The target is a four-helix bundle protein from unclassified Candidatus Saccharibacteria.

Target sequence: MNISQIKAQKLEDRMMVFAVSCIDLARNTSKTAENKVILNQLVRAASSVGANYTEANNAISKLDFRNKLYIAKKEAEESRYWLRLLGMSNPEVETAELVNESTELLLILQKSVSTLKNGN

Starting nanobody, numbered sequentially along its chain: QVQLVESGGGSVQAGGSLRLSCAASGSDIRILLMGWYRQAPGKQRELVAAITSSGSTQYADFVKGRFTISRDNAKNTVYLQMNSLKPEDTAVYYCKARVTRESNPDYLYSYWGQGTQVTVSS

Structure prediction before any mutation:
């Protein structure tokens, strides 16, 4: 693998760890009716970040790559929202590390999108 | 740097009362949530009560109306009024703050105090 492919694989692995961490958080959170809704949405969004980023890295065109990257970015934003909601409604659930990781992933993806807009 | 300083702990007989205070200090902070947790020897730390910046409160089931959390936004201080204390309330009580920073509002931070001992004798 070249340096670009190694960086992409490292980011895919980081996104996998993020998704697994959100799943682990969901397993350890009480299953009230409202929490079931929040946790279902969190797990869907968190798992979609890496899924769409992986698809972007296997895109057949620049447009396809950009579109999948935008979706991955959107899913990172959504993951962050559900994590924040969970932490505010469940004081005993520690969410700060995952909120911050979703913020980091969002910024990475935002930077990649900006690079594409500049035609580079 | 954010610091949380607890005070008001001590020893009291069963049925007595104590009032805990936690003052948060630091520049560039916006407090979203503050709360009290407790840890008895050999047990895991557990939520006692929490209050949001808007005043919404949550209490653990074991509190059963005996404790009241309140806040003074101007002083970034929360209080835990503990009434009808029982020997099983004996623990180290920790303050926790969940904050964001105005310079970096997309990130979330949690800070803990050093703890204050509460001892309830029968």
């Amino acid at each position: 693998m070249n340096i670009s492919q190694i960086k992409a694989q490292k980011l895919e692995d980081r996104m996998m760890v993020f998704a697994v961490s959100c799943i682990d958080l969901a397993r350890n959170t009480s299953k009230t009716a409202e929490n079931k809704v929040i946790l279902n949405q969190l797990v869907r969004a968190a798992s979609s970040v890496g899924a769409n980023y992986t698809e972007a890295n296997n895109a057949i065109s620049k447009l396809d790559f950009r579109n999948k990257l935008y979706i991955a970015k959107k899913e990172a934003e959504e993951s962050r929202y559900w994590l924040r909601l969970l932490g505010m409604s469940n004081p005993e659930v520690e969410t700060a590390e995952l909120v911050n990781e979703s913020t980091e992933l969002l910024l990475i993806l935002q930077k990649s999108v900006s690079t594409l807009k500049n035609g580079n | 740097q954010v610091q949380l300083v607890e005070s008001g702990g001590g020893s009291v007989q069963a049925g007595g009362s104590l009032r805990l205070s936690c003052a948060a200090s630091g520049s560039d902070i916006r407090i979203l949530l503050m709360g009290w947790y407790r840890q008895a020897p050999g047990k895991q730390r557990e939520l006692v009560a929490a209050i949001t910046s808007s005043g919404s409160t949550q209490y653990a089931d074991f509190v059963k109306g005996r404790f009241t959390i309140s806040r003074d936004n101007a002083k970034n201080t929360v209080y835990l009024q503990m009434n009808s204390l029982k020997p099983e309330d004996t623990a180290v009580y920790y303050c926790k703050a969940r904050v964001t920073r105005e310079s970096n509002p997309d990130y979330l931070y949690s800070y803990w105090g050093q703890g204050t001992q509460v001892t309830v004798s029968s």

All structures here were computed, and each effect on binding reflects a prediction model's assessment of the interface rather than a measurement.

## Mutant 1: L33T

L33, in the binder's CDR1, rested against P91 in a loop of the target. With L33T, predicted affinity was far lower, and the starting design remained the parent. No reliable bound structure emerged. Threonine is shorter and more polar than leucine, so it probably covered the nonpolar proline ring poorly.

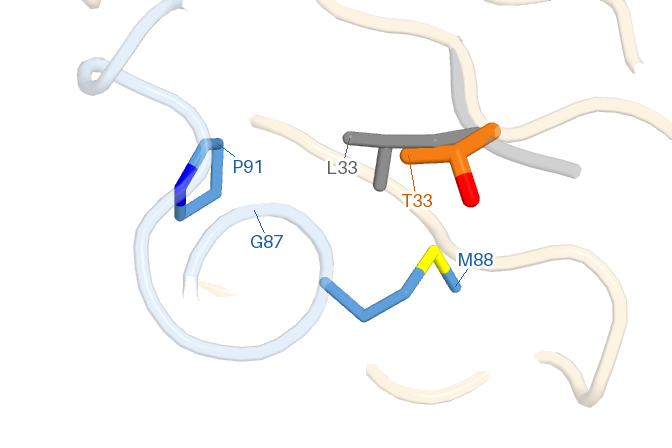
L33T laid onto the parent's pose near target G87, M88 and P91, with the old side chain gray, the new one orange and target residues blue. The close-ups each come from a single predicted structure, whose polar contacts are dashed; the discussion ignores those that don't recur across predictions.

## Mutant 2: Q58R

The Q58R mutation replaced a CDR2 glutamine that also lay against target P91. Predicted affinity was higher, and this mutant became the parent. Arginine kept the proline contact and added a salt bridge to target E92. Its long chain and charged tip likely suited a site where nonpolar surface adjoins an acid.

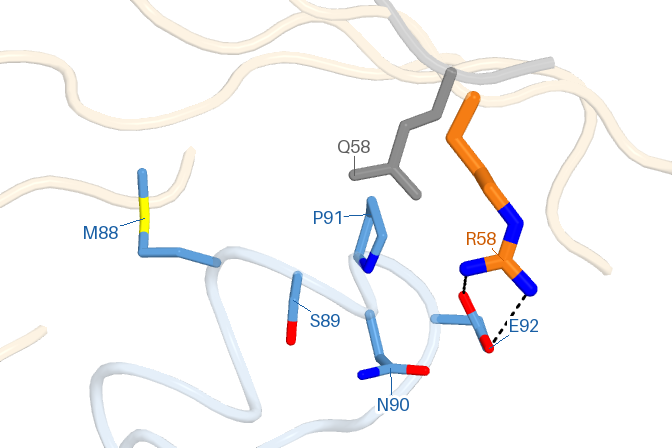
Q58R beside the target stretch from M88 to E92.

## Mutant 3: D106N

In CDR3, D106 formed a salt bridge with target R80 and backbone hydrogen bonds with target R84 and T103. D106N left predicted affinity about the same, so the parent stayed. Asparagine hydrogen-bonded to R80 and kept the backbone bond to T103, while binder L47 and R98 gained packing on target P91 and G87, respectively. The negative charge at 106 appeared dispensable.

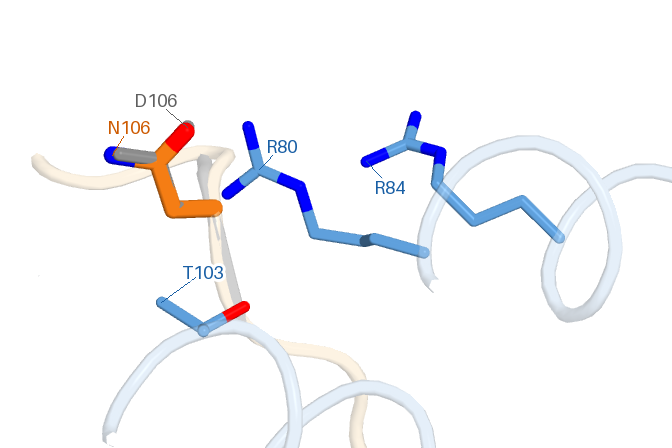
D106N with target R80, R84 and T103.

## Mutant 4: A50V

A50V enlarged a CDR2 alanine that touched target P91. The mutant had lower predicted affinity and was set aside. Valine touched the same proline, so the contacts did not explain the drop, although a branched side chain may have crowded the site.

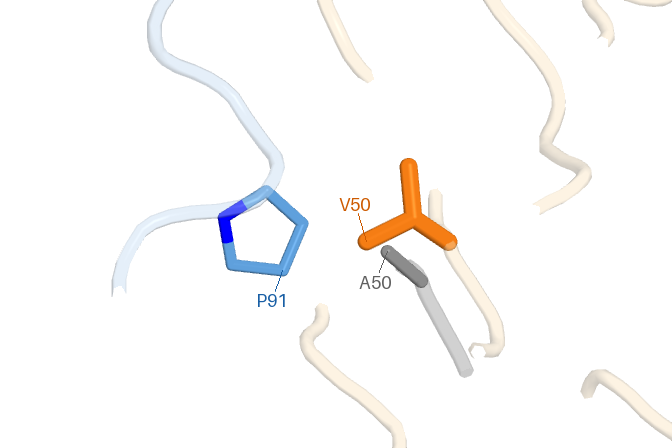
A50V next to target P91.

## Mutant 5: R58V

R58V replaced the arginine that lay along target P91 and paired with target E92. Predicted affinity came out lower, and arginine was retained. Valine still met P91, but the salt bridge disappeared, as did the contact between binder T52 and target M88. Together with the glutamine comparison, this suggested that position 58 benefited from a positive charge within reach of E92.

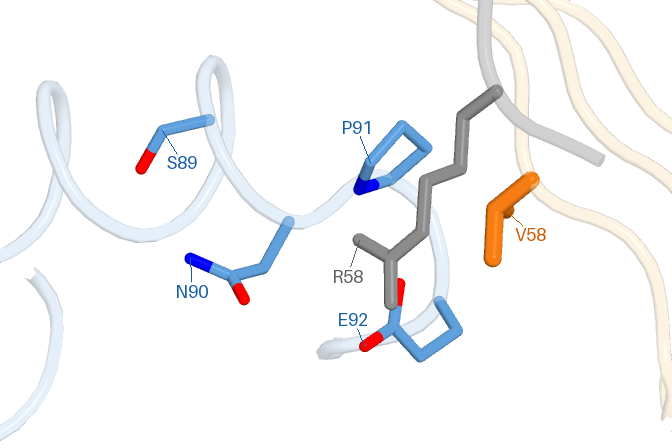
R58V near target S89, N90, P91 and E92.

## Mutant 6: L108F

L108, in CDR3, packed against A96 and V99 on a target helix and made a backbone hydrogen bond with target N100. L108F gave lower predicted affinity and was not kept. The ring preserved those contacts and reached target R84, but binder T52 lost touch with target M88. The extra bulk may have shifted the binder at a cost elsewhere.

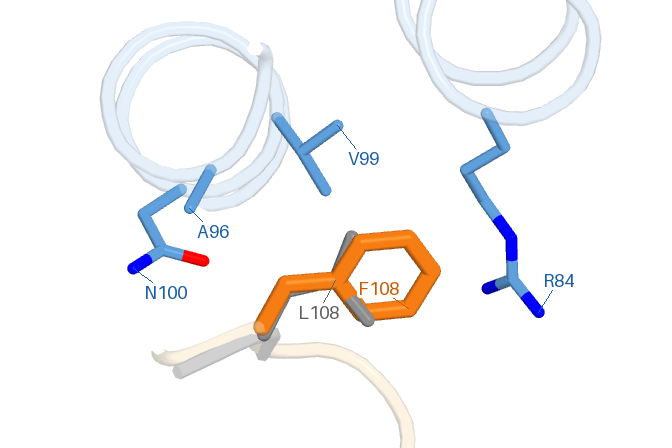
L108F among target R84, A96, V99 and N100.

## Mutant 7: D106L

D106L put a nonpolar side chain in place of the aspartate that paired with target R80 and made backbone hydrogen bonds with target R84 and T103. Predicted affinity was higher, making this the new parent. Leucine packed against T103 and had backbone hydrogen bonds with R80 and T103, although binder R98 lost its bond to the target P91 backbone. Since removing the charge with asparagine had changed little, the added packing was the likelier source of the gain.

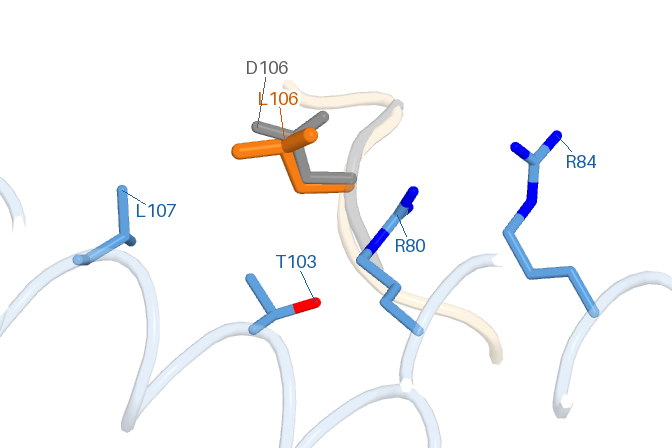
D106L with target R80, R84, T103 and L107.

## Mutant 8: L33I and R98L

L33I altered the leucine on target P91, while R98L replaced a CDR3 arginine that paired with target E94 and hydrogen-bonded to the backbone of target G87 and V93. Together they yielded lower predicted affinity, and neither was carried forward.

Isoleucine touched target M88 as well as P91, but L98 only grazed target A96. Hydrogen bonds from binder Y37 to the P91 backbone and from binder S110 to E94 also vanished. The loss of polar contacts was a plausible cause, though the effects of the two mutations could not be separated.

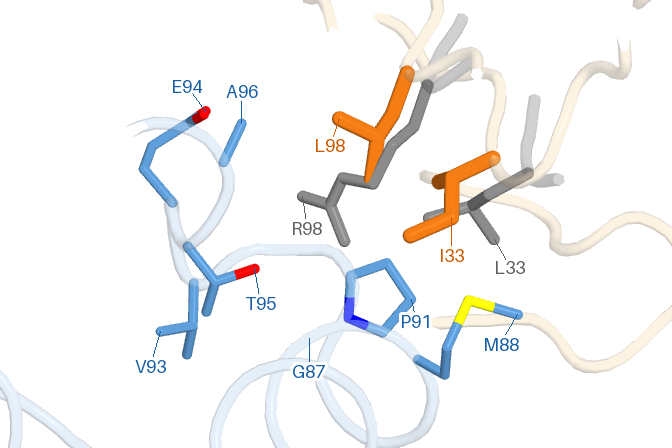
R98L and L33I with target G87, M88, P91 and V93 through A96.

## Mutant 9: L33T

L33T was tried again, now in a parent carrying Q58R and D106L, where L33 still lay against target P91. Predicted affinity was far lower, and leucine stayed. Once more the complex could not be modelled with confidence, suggesting that gains elsewhere could not make up for weaker nonpolar packing on the proline.

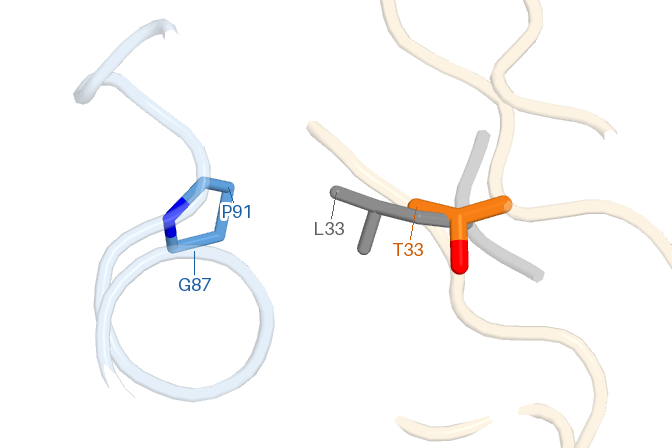
L33T near target G87 and P91.

## Mutant 10: T57P and L108E

T57P changed a CDR2 residue with no lasting target contact. L108E replaced the leucine that touched target A96 and V99 and made a backbone hydrogen bond with target N100. This pair had higher predicted affinity, and both mutations entered the parent.

Glutamate formed a salt bridge with target R84 while keeping the V99 and N100 contacts. Binder R98 traded its bonds to the backbone of target G87 and V93 for a hydrogen bond to target T95 and packing on A96. The new charge pair was an appealing explanation. However, P57, though it made no stable contact, might have helped by stiffening CDR2, so neither mutation could be credited alone.

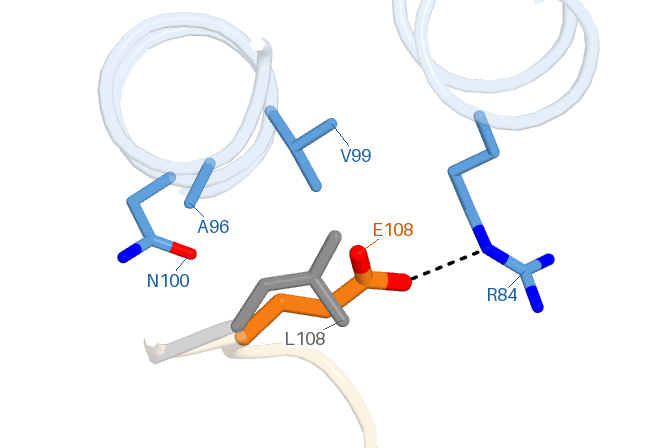
L108E among target R84, A96, V99 and N100.

## Mutant 11: Y107N

Y107, in CDR3, lay across target N100, T103 and E104 and hydrogen-bonded to E104. Y107N resulted in far lower predicted affinity and was discarded. Asparagine reached only N100, and contacts shifted elsewhere, with binder L47 leaving target E92 and binder L106 meeting target R80. A small amide probably could not replace the broad ring along this helix.

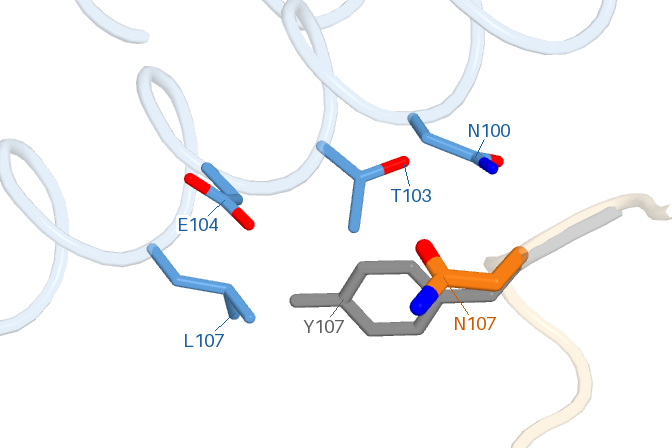
Y107N with target N100, T103, E104 and L107.

## Mutant 12: R98D

R98D reversed the charge of the arginine that paired with target E94, hydrogen-bonded to target T95 and touched target A96. Predicted affinity was lower, so the parent was unchanged. Aspartate found no consistent partner, and binder T52 and R58 lost their contact with target M88 and salt bridge with target E92, respectively. Like leucine earlier, aspartate lacked the reach and positive charge that seemed to suit this acidic loop.

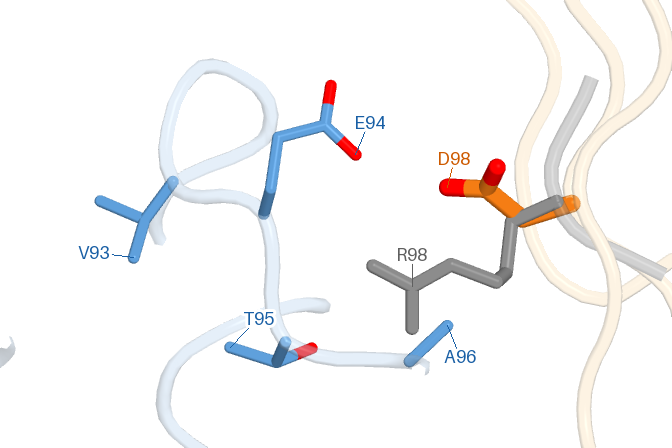
R98D beside target V93, E94, T95 and A96.

## Mutant 13: L33F and L106I

L33F changed the leucine on target P91, and L106I changed the one that packed on target T103 and made backbone hydrogen bonds with target R80 and T103. The combination had lower predicted affinity and was dropped. Both new residues kept those contacts and isoleucine also reached target L107, but binder T52 lost target M88. Side-chain shape may have mattered beyond hydrophobicity, though either mutation could have been responsible.

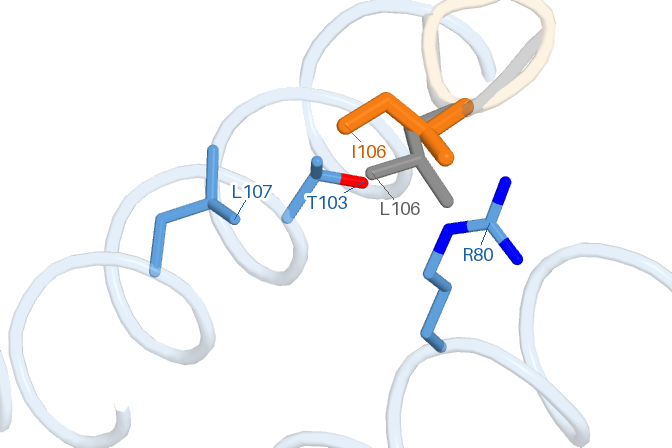
L106I with target R80, T103 and L107.

## Mutant 14: Y107S and E108Q

Y107S removed the ring lying on target N100, T103 and E104. E108Q neutralized the glutamate that paired with target R84 and contacted target V99 and N100. Predicted affinity was far lower, and the parent stood. No dependable binding arrangement was found. Given the Y107N result, losing the ring might have been enough, and the cost of E108Q remained unknown.

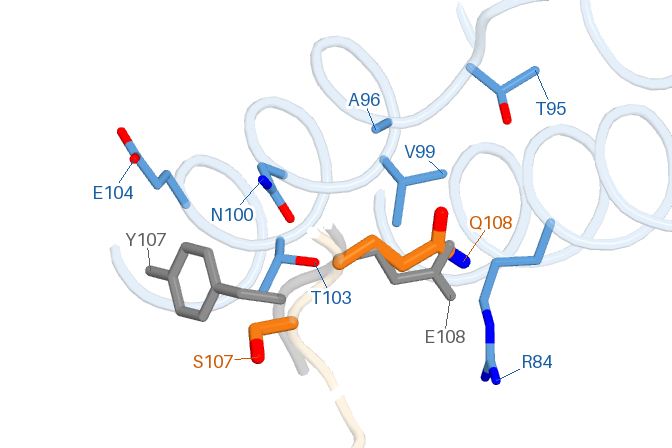
E108Q and Y107S near target R84, T95, A96, V99, N100, T103 and E104.

## Mutant 15: Y107R

Y107R put a long, positive side chain where tyrosine covered target N100, T103 and E104. The result was lower predicted affinity, and tyrosine was kept. Arginine packed on N100 and T103 and formed a salt bridge with E104. Its length may explain why it cost less than asparagine, but the charge pair apparently did not compensate for the flat ring.

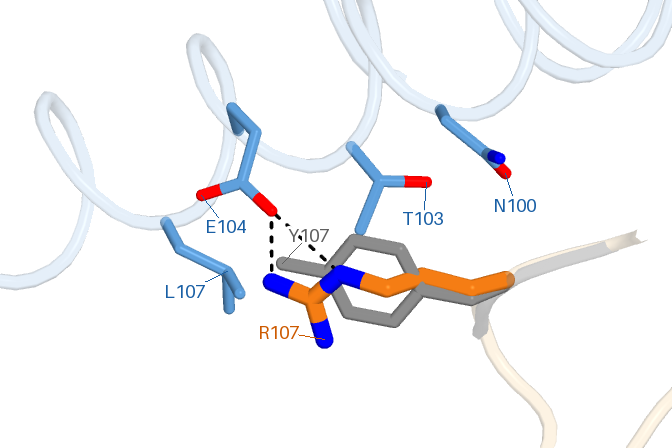
Y107R with target N100, T103, E104 and L107.

## Mutant 16: S110R

S110R replaced a CDR3 serine that hydrogen-bonded to target E94. Predicted affinity was lower, and the mutation was not adopted. Arginine formed salt bridges with target E94 and E97, while binder R98 left target A96 and regained its bonds to the backbone of target G87 and V93. The contacts offered no clear explanation, although binder K96 and R98 were already near E94 and another positive charge may have competed with them.

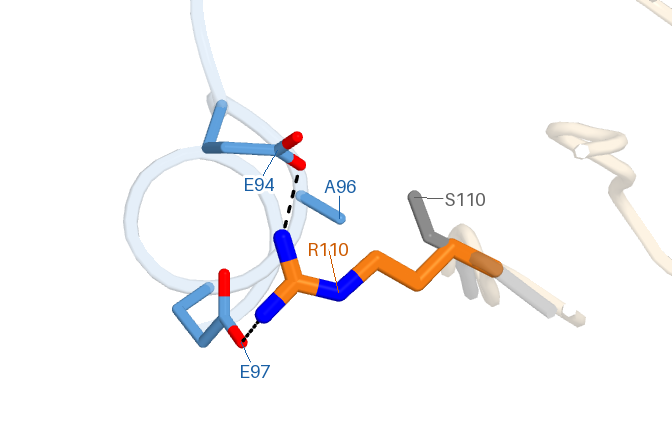
S110R near target E94, A96 and E97.

## What the predictions favored

The best design was mutant 10, which carried T57P, Q58R, D106L and L108E and had far higher predicted affinity than the starting nanobody.

Final sequence: QVQLVESGGGSVQAGGSLRLSCAASGSDIRILLMGWYRQAPGKQRELVAAITSSGSPRYADFVKGRFTISRDNAKNTVYLQMNSLKPEDTAVYYCKARVTRESNPLYEYSYWGQGTQVTVSS

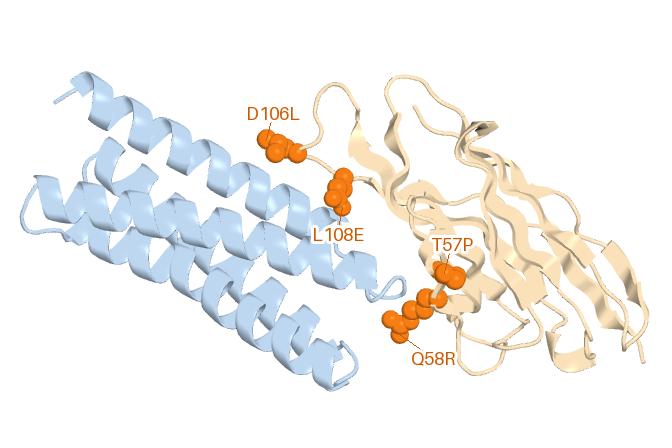
The final complex, with the target pale blue, the binder pale orange and side chains that differ from the start as orange spheres.

At the target's loop, the predictions favored surrounding P91 with leucine at binder position 33 and a small alanine at 50, alongside framework residues Y37 and L47. Arginines at binder positions 58 and 98 suited target E92 and E94, with a small polar serine at 110.

Along the target's helices, they favored leucine at binder position 106 against T103 and tyrosine at 107 across N100, T103 and E104. Glutamate at 108, facing target R84, was favored in combination with proline at 57.

The changes to avoid were small polar residues at binder positions 33 and 107, extra bulk at 50, phenylalanine at 108, loss of the positive charge at 58 or 98, and arginine at 107 or 110. A new salt bridge or contact did not by itself ensure higher predicted affinity.